# Substitutions in a minibinder against a LysR substrate-binding domain

A methionine, with its flexible, hydrophobic side chain, sits in a loop at this binding site, between a valine and a pair of acidic residues. The target is a LysR substrate-binding domain-containing protein from Campylobacterota, and the binder is a 69-residue miniprotein.

Target sequence: MSLEQEKRFRIGASHTIGSYVLPGEVIDTLHREVDQKIKLTIAPCDEIVEALTSDKLDLGFIEFPVMDENLCFTEWMHDEMVLCSKKQLPSFLGERDLNHCRLICREKEALERQFIENFLEDEGLFSYDFAAIREMDNPTAIIQSIKWSKPHAEITSVAIVSKLSIEYELKYNDLHASMIHGKPLMRTFYVVYKESLLERFDLASLKLASCAVVG

Starting binder: SKELAYFSLKAFKIYQKFAAGDEKAEKEIKAIIKEYGLEQYTLEKLKNFNVFPFMMLKVYRQMVEEKKQ

Predicted structure:
């Protein structure tokens, strides 16, 4: 296939956004508005930023911005992260509850792992407050590990995940959500691009800008 | 780079608290501005989300230069 036949609008997204948010209405809207074939690549946030800088992507979707002087970041939407379990746990969890949990989480190098550890540290909690830690480098694998864990195990497997990634399981009581210390864990999803993209597109017409960008 | 990514995570955490009106975060940003000689960045300018990354990238670059010494 020649490069001339591969002219596509190249989108990079984090795993959560690319797997659970973009497929469906968002992708369909982008396809209609850009009038080009869409290519979606899922990658870590820092790799998406690098790919935008090197003109390997046209548009990015990330939750953990990495500063770059050549890129614009626009707030798009908010995401709540929740503690997920197969077995129903108390709605609000403290240190003593976590002592009976195995935390399944991303590798130490992942920005999501650091983000979650920062939240835990703000609450006076650390990895050693969990009975065990298990690392997986794929957010969907983490969710599946919780989904298929044994509900009667002595140590309950848990993970802190985007509520958007388990919406269906929550609705049908296949998975359950809890909050650590009753504190919401919130993050923002960003659209990232080179300023030159705005010569071709208005973010509002793509429905990718929040009211804050207009104001 | 992974180092810049980790720095960015810390920087945006401070910004989110500042944008929400947290007085400790405001003081922390003021201290950074003074420490790195970045007084051209007023708190009013920093309310523009895209201005903050430019300032903090300058902070990061100065930190990297100091380590080379």

Every structure and every effect on binding here comes from a model's prediction, with nothing measured. Each trial modifies the best design so far, called the reference, and is compared with it. All substitutions are in the binder, which faces the target with helices 1 and 4.

## Trial 1: L9D

Leu9, in helix 1, packs against target Phe64, Gln114 and Phe115. For predicted binding, L9D is strongly detrimental. The model cannot place the variant reliably. The likely reason is that a carboxylate pressed against aromatic rings gives up its water and gains no partner.

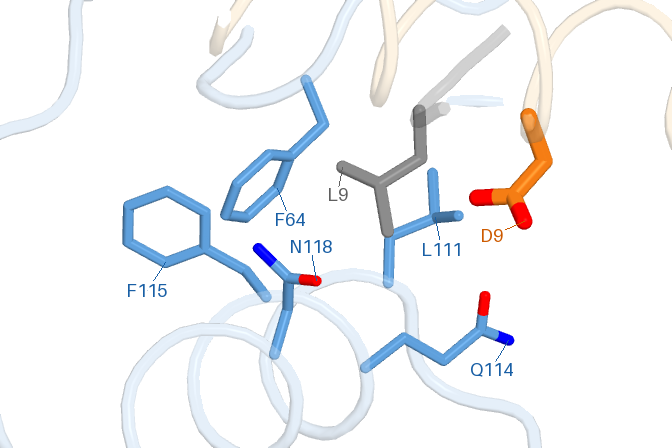
L9D beside target Phe64, Gln114 and Phe115, with the old side chain gray, the new one orange and target residues blue. Only one of the repeated predictions is pictured each time, with dashes for its possible hydrogen bonds; a bond that most other predictions lack is treated as absent in the text.

## Trial 2: N50F

Asn50, in helix 4, just grazes target Phe73. Following N50F, the modelled complex shows severely impaired binding. No dependable pose emerges. An aromatic neighbor does not guarantee stacking, and a rigid ring may simply not fit beside this strand.

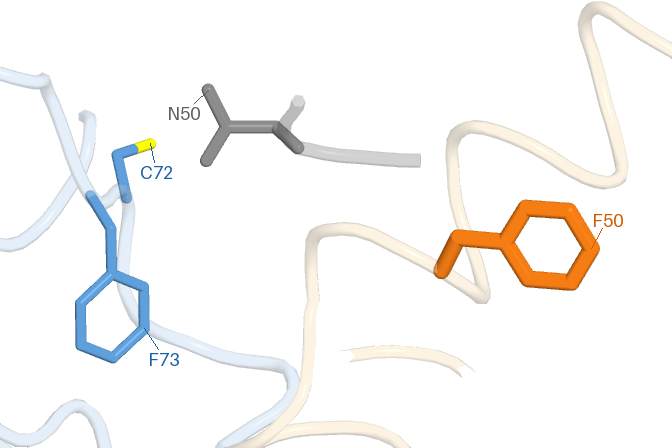
N50F, overlaid on the reference pose, near target Cys72 and Phe73.

## Trial 3: Y6D and L57I

Tyr6 hydrogen bonds to the backbone of target Glu109 and packs against Glu109, Leu111 and Gln114. Leu57 rests on target Asp68 and Glu69. The predicted affinity of this pair trails the reference by a wide margin, and the pose is uncertain. Replacing a long aromatic with a short acid near a glutamate looks the more disruptive change, but neither is tested alone.

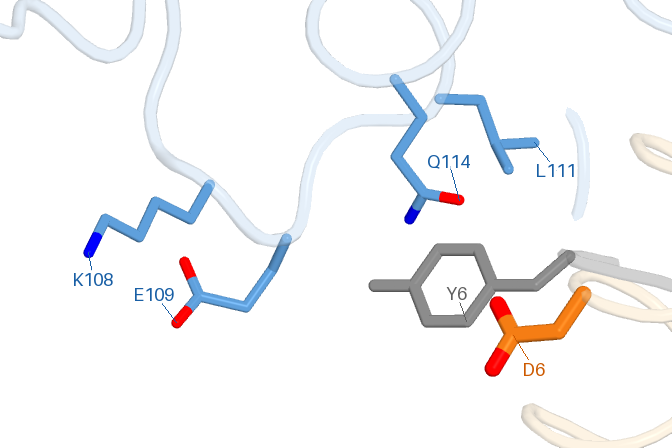
Y6D with target Lys108, Glu109, Leu111 and Gln114.

## Trial 4: M56Y

Met56, in helix 4, lies against target Met67. In silico, the M56Y variant's affinity declines relative to the reference. Its placement is unreliable, but plausibly two methionines can mold to each other in a way a stiff tyrosine ring cannot.

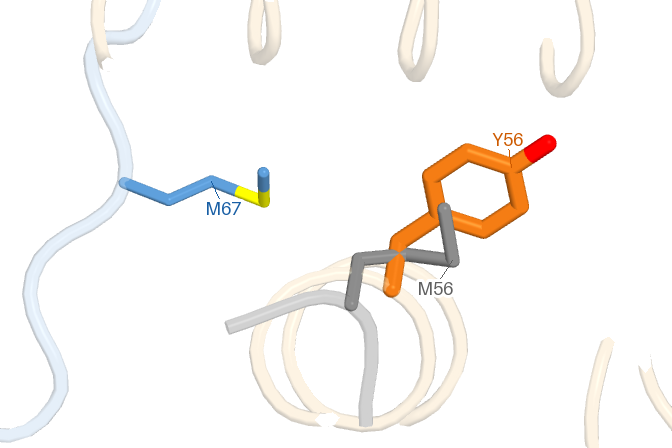
M56Y next to target Met67.

## Trial 5: L4A

Leu4, near the start of helix 1, packs against target Val66. For L4A, the model expects binding to fall sharply, and it settles on no clear pose. Alanine suits a helix, so the loss more likely reflects missing hydrophobic bulk.

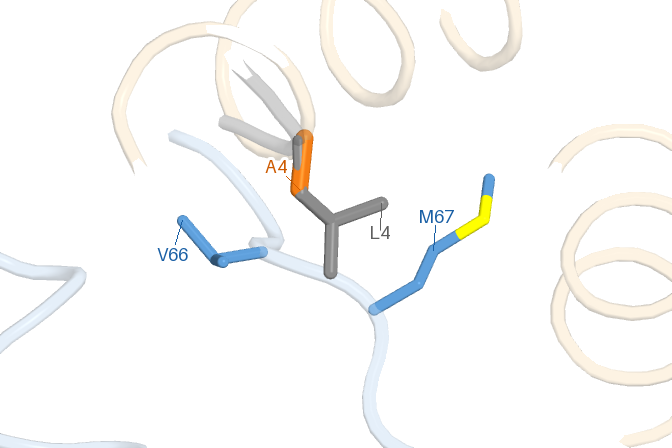
L4A beside target Val66 and Met67.

## Trial 6: N50L and R61S

Asn50 lightly touches target Phe73, while Arg61 forms a salt bridge with target Glu69. For computed binding, N50L with R61S is highly detrimental, leaving no trustworthy pose. Leucine echoes the hydrophobic substitution of trial 2, and serine cannot form the salt bridge. This trial cannot separate their effects.

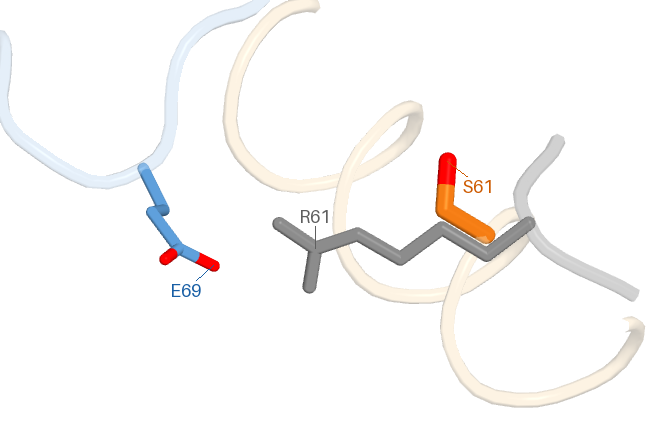
R61S, overlaid on the reference pose, with target Glu69.

## Trial 7: K2R and L4A

Lys2 packs against target Asp46 and forms a salt bridge with it, and Leu4 contacts target Val66. Following K2R and L4A, the complex shows greatly impaired predicted binding and no settled arrangement. L4A alone already does this, so we learn only that arginine, which keeps the positive charge, does not rescue it.

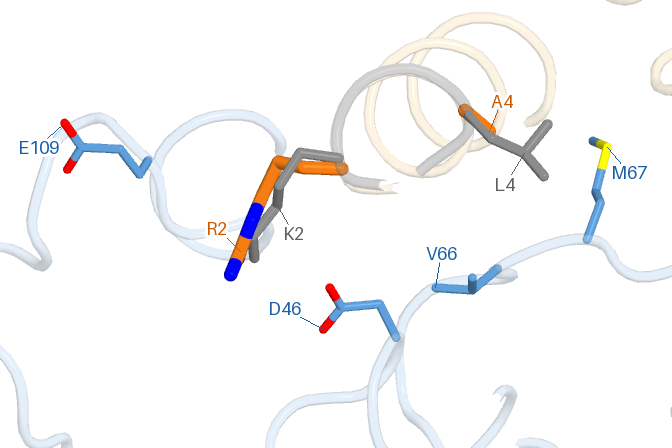
K2R and L4A with target Asp46, Val66, Met67 and Glu109.

## Trial 8: F49R and P53L

In helix 4, Phe49 packs against target Phe73 and Tyr190, and Pro53 brushes target Met67. The modelled affinity conferred by F49R and P53L falls far short of the reference. The docking is uncertain. Putting a charge into an aromatic cluster could explain this, though leucine may contribute by crowding the loop or reshaping the helix.

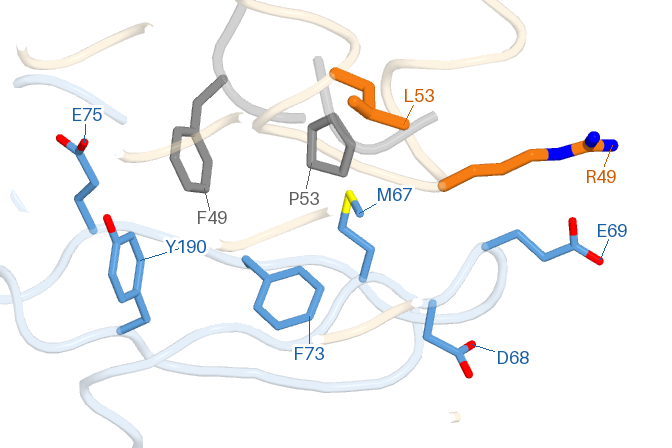
F49R and P53L, overlaid on the reference pose, near target Met67, Phe73 and Tyr190.

## Trial 9: N50Q

Asn50 again starts with only a faint contact to target Phe73. In silico, the N50Q variant's affinity is about on par with the reference, which is retained. Gln50 hydrogen bonds to the Phe73 backbone, without a clear net gain. Set against the phenylalanine and leucine variants, this suggests that the strand's backbone suits a polar amide.

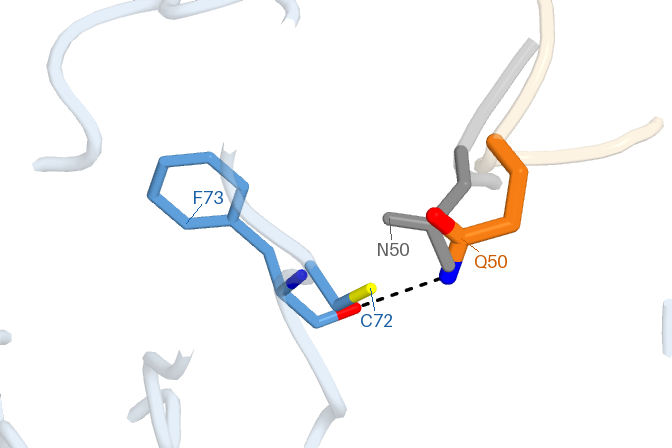
N50Q beside target Cys72 and Phe73.

## Trial 10: L4E and F7M

Leu4 sits against target Val66, and Phe7, a turn along helix 1, skims target Met67. For L4E with F7M, the model expects binding to drop steeply. No credible pose results. Losing leucine's hydrophobic surface would agree with trial 5, but the effect of F7M remains unknown.

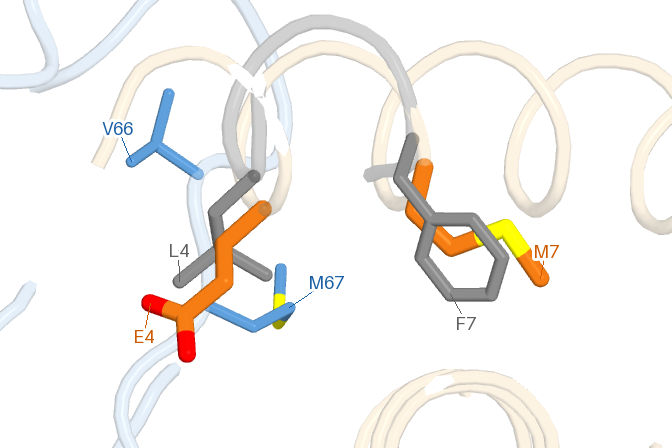
L4E and F7M with target Val66 and Met67.

## Trial 11: R61E

Arg61, in helix 4, pairs with target Glu69. For predicted binding, R61E is roughly neutral, and the reference stays. Glu61 makes no lasting target contact. Since even charge reversal is tolerated, this salt bridge seems to add little, which shifts suspicion in trial 6 toward N50L.

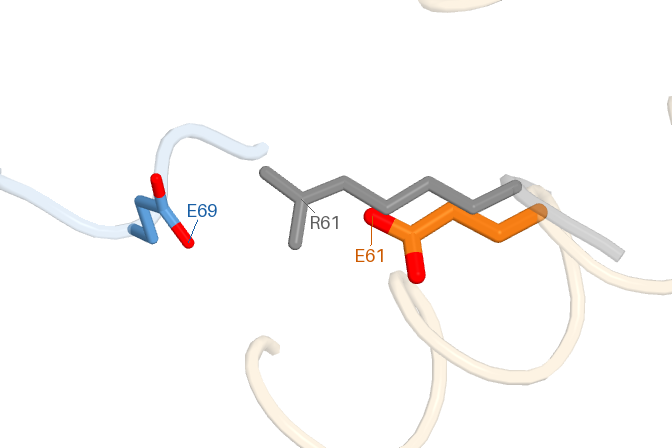
R61E near target Glu69.

## Trial 12: S8E

Ser8 nestles against target Val66 and Met67 and hydrogen bonds to the Met67 backbone. Following S8E, the computed complex shows much weaker binding and cannot be positioned with confidence. Glutamate is probably too long for so close an approach, and it cannot donate a hydrogen bond as a serine hydroxyl can.

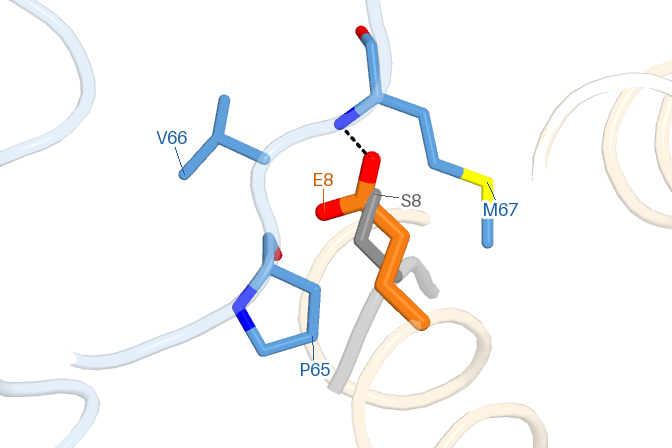
S8E against target Pro65, Val66 and Met67.

## Trial 13: F7Y and F12E

Phe7 makes marginal contact with target Met67, while Phe12 packs against target Pro65 and Met67. The predicted affinity conferred by F7Y and F12E lies far below the reference. The pair adds a hydroxyl at one position and swaps a ring for a charge at the other. With no reliable pose, neither can be singled out.

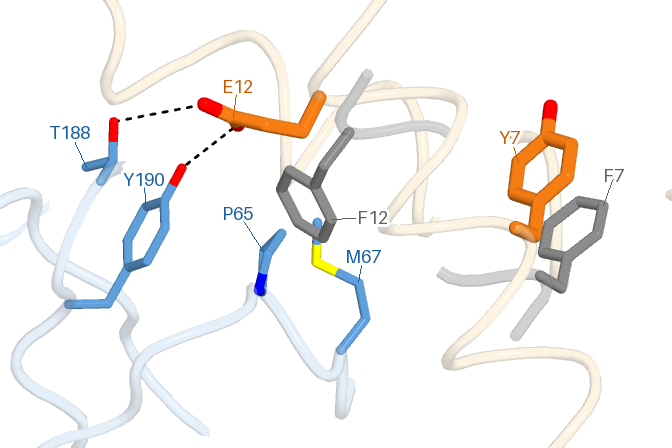
F7Y and F12E with target Pro65, Met67, Thr188 and Tyr190.

## Trial 14: L4D and F12G

Leu4 and Phe12 together cover target Pro65, Val66 and Met67. In silico, the affinity of the L4D and F12G variant declines drastically, and its pose is unresolved. Both substitutions strip hydrophobic surface and introduce poor helix formers, so packing, folding or both may suffer.

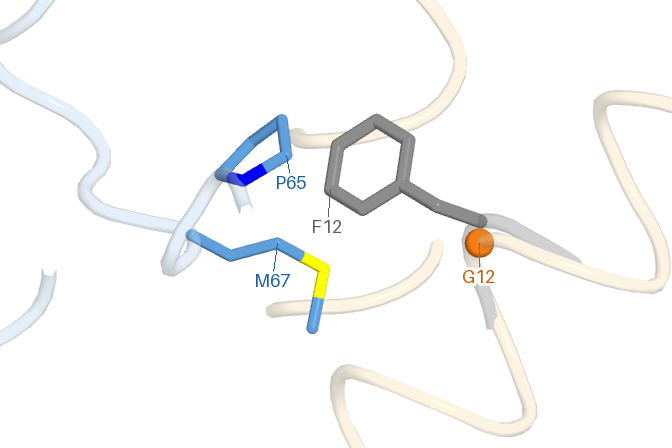
F12G, overlaid on the reference pose, near target Pro65 and Met67.

## Trial 15: K45E and F54N

Lys45, in helix 3, has no consistent target contact, and Phe54, in helix 4, leans on target Glu69. For K45E with F54N, the model expects binding to rise, and this variant becomes the reference. Neither new residue touches the target steadily, so contacts do not explain the gain, and neither can claim it alone.

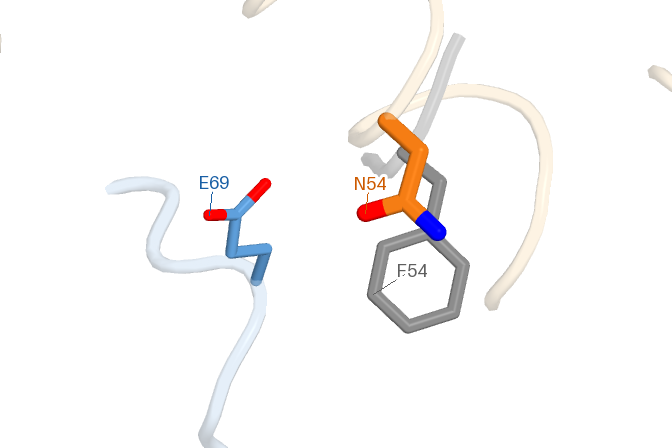
F54N near target Glu69.

## Trial 16: F12E

In the reference, now carrying K45E and F54N, Phe12 still packs against target Pro65 and Met67. For predicted binding, F12E is beneficial, and it is carried forward. Glu12 keeps the Pro65 contact, packs against target Tyr190 and hydrogen bonds to it. A carboxylate is a good acceptor for a tyrosine hydroxyl, which may explain the gain.

The surrounding interface shifts too. Binder Ala11 meets target Met67, Phe49 reaches target Pro65, and Asn50 hydrogen bonds to the target Phe73 backbone. Lys2 loses its salt bridge to target Asp46 and Leu4 leaves target Val66, so neither contact appears indispensable here. The contrast with trial 13 could reflect F7Y there, or K45E and F54N here.

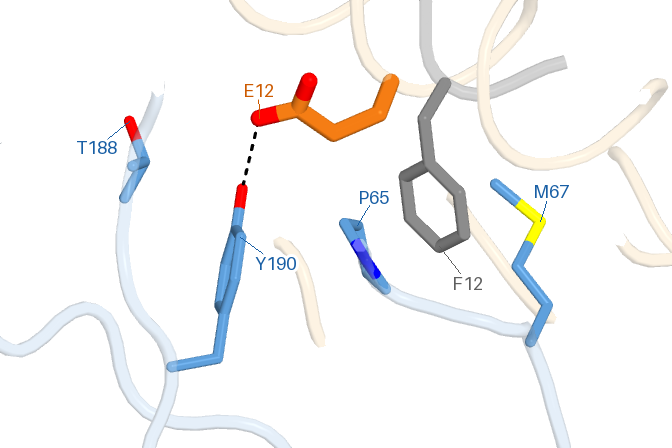
F12E with target Pro65, Met67, Thr188 and Tyr190.

## Trial 17: P53M

In the current reference, Pro53 packs against target Met67. Following P53M, the modelled complex shows improved binding, and the substitution is kept. Met53 also packs on Met67, as binder Leu4 now does. Binder Ser8 and Ala11 lose their packing on Met67, and Leu57 loses target Asp68.

Methionine may fit the loop more adaptably, and it restores a backbone NH to helix 4. Relieving proline cannot be assumed to suffice, since P53L fares badly in trial 8, albeit alongside F49R and in the starting background.

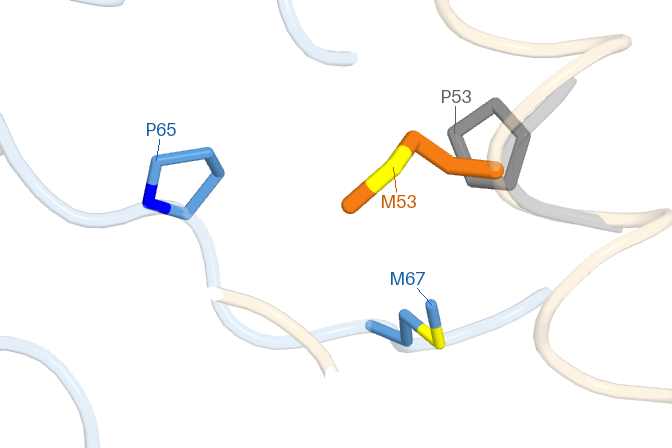
P53M beside target Pro65 and Met67.

## The resulting design

The best design overall carries F12E, K45E, P53M and F54N. Its modelled interface is confident, and its predicted binding is far better than that of the starting binder.

Final binder: SKELAYFSLKAEKIYQKFAAGDEKAEKEIKAIIKEYGLEQYTLEELKNFNVFMNMMLKVYRQMVEEKKQ

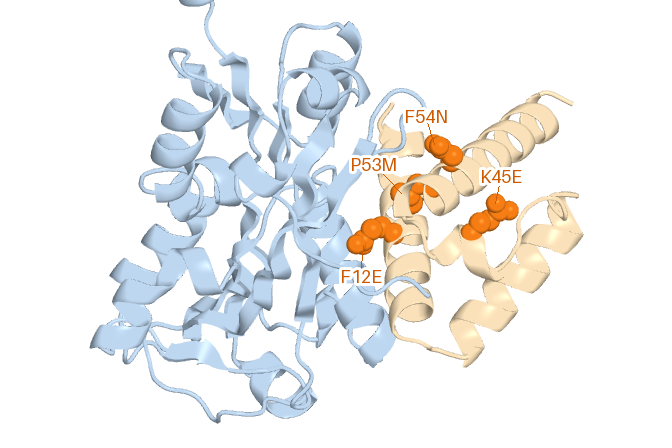
The whole final complex, with the target pale blue, the binder pale orange and side chains that differ from the start as orange spheres.

## What this target wants

The predictions favor a hydrophobic cradle around target Met67, formed by binder Leu4, Phe7, Met53, Met56 and Leu57, with flexible methionines preferred at 53 and 56. Small Ser8 lies close to the loop and bonds to its backbone. Leu9 supplies a nonpolar side chain for target Phe64 and Phe115. Aromatic Tyr6 lies against target Glu109 and Leu111, and Phe49 against target Phe73 and Tyr190, though these two are only tested in paired substitutions.

The favored polar residues have specific partners. Binder Glu12 and Gln16 hydrogen bond to target Tyr190, with Glu12 helping in the K45E and F54N background, and an amide at 50 meets the target Phe73 backbone. The salt bridge from binder Arg61 to target Glu69 looks optional, while that from Lys13 to target Asp122 is untested.

The predictions argue against acids at binder positions 8 and 9, shrinking Leu4, tyrosine at 56 and large hydrophobic residues at 50. Because the same substitution can fare differently in different company, a change from a losing pair is worth retesting alone.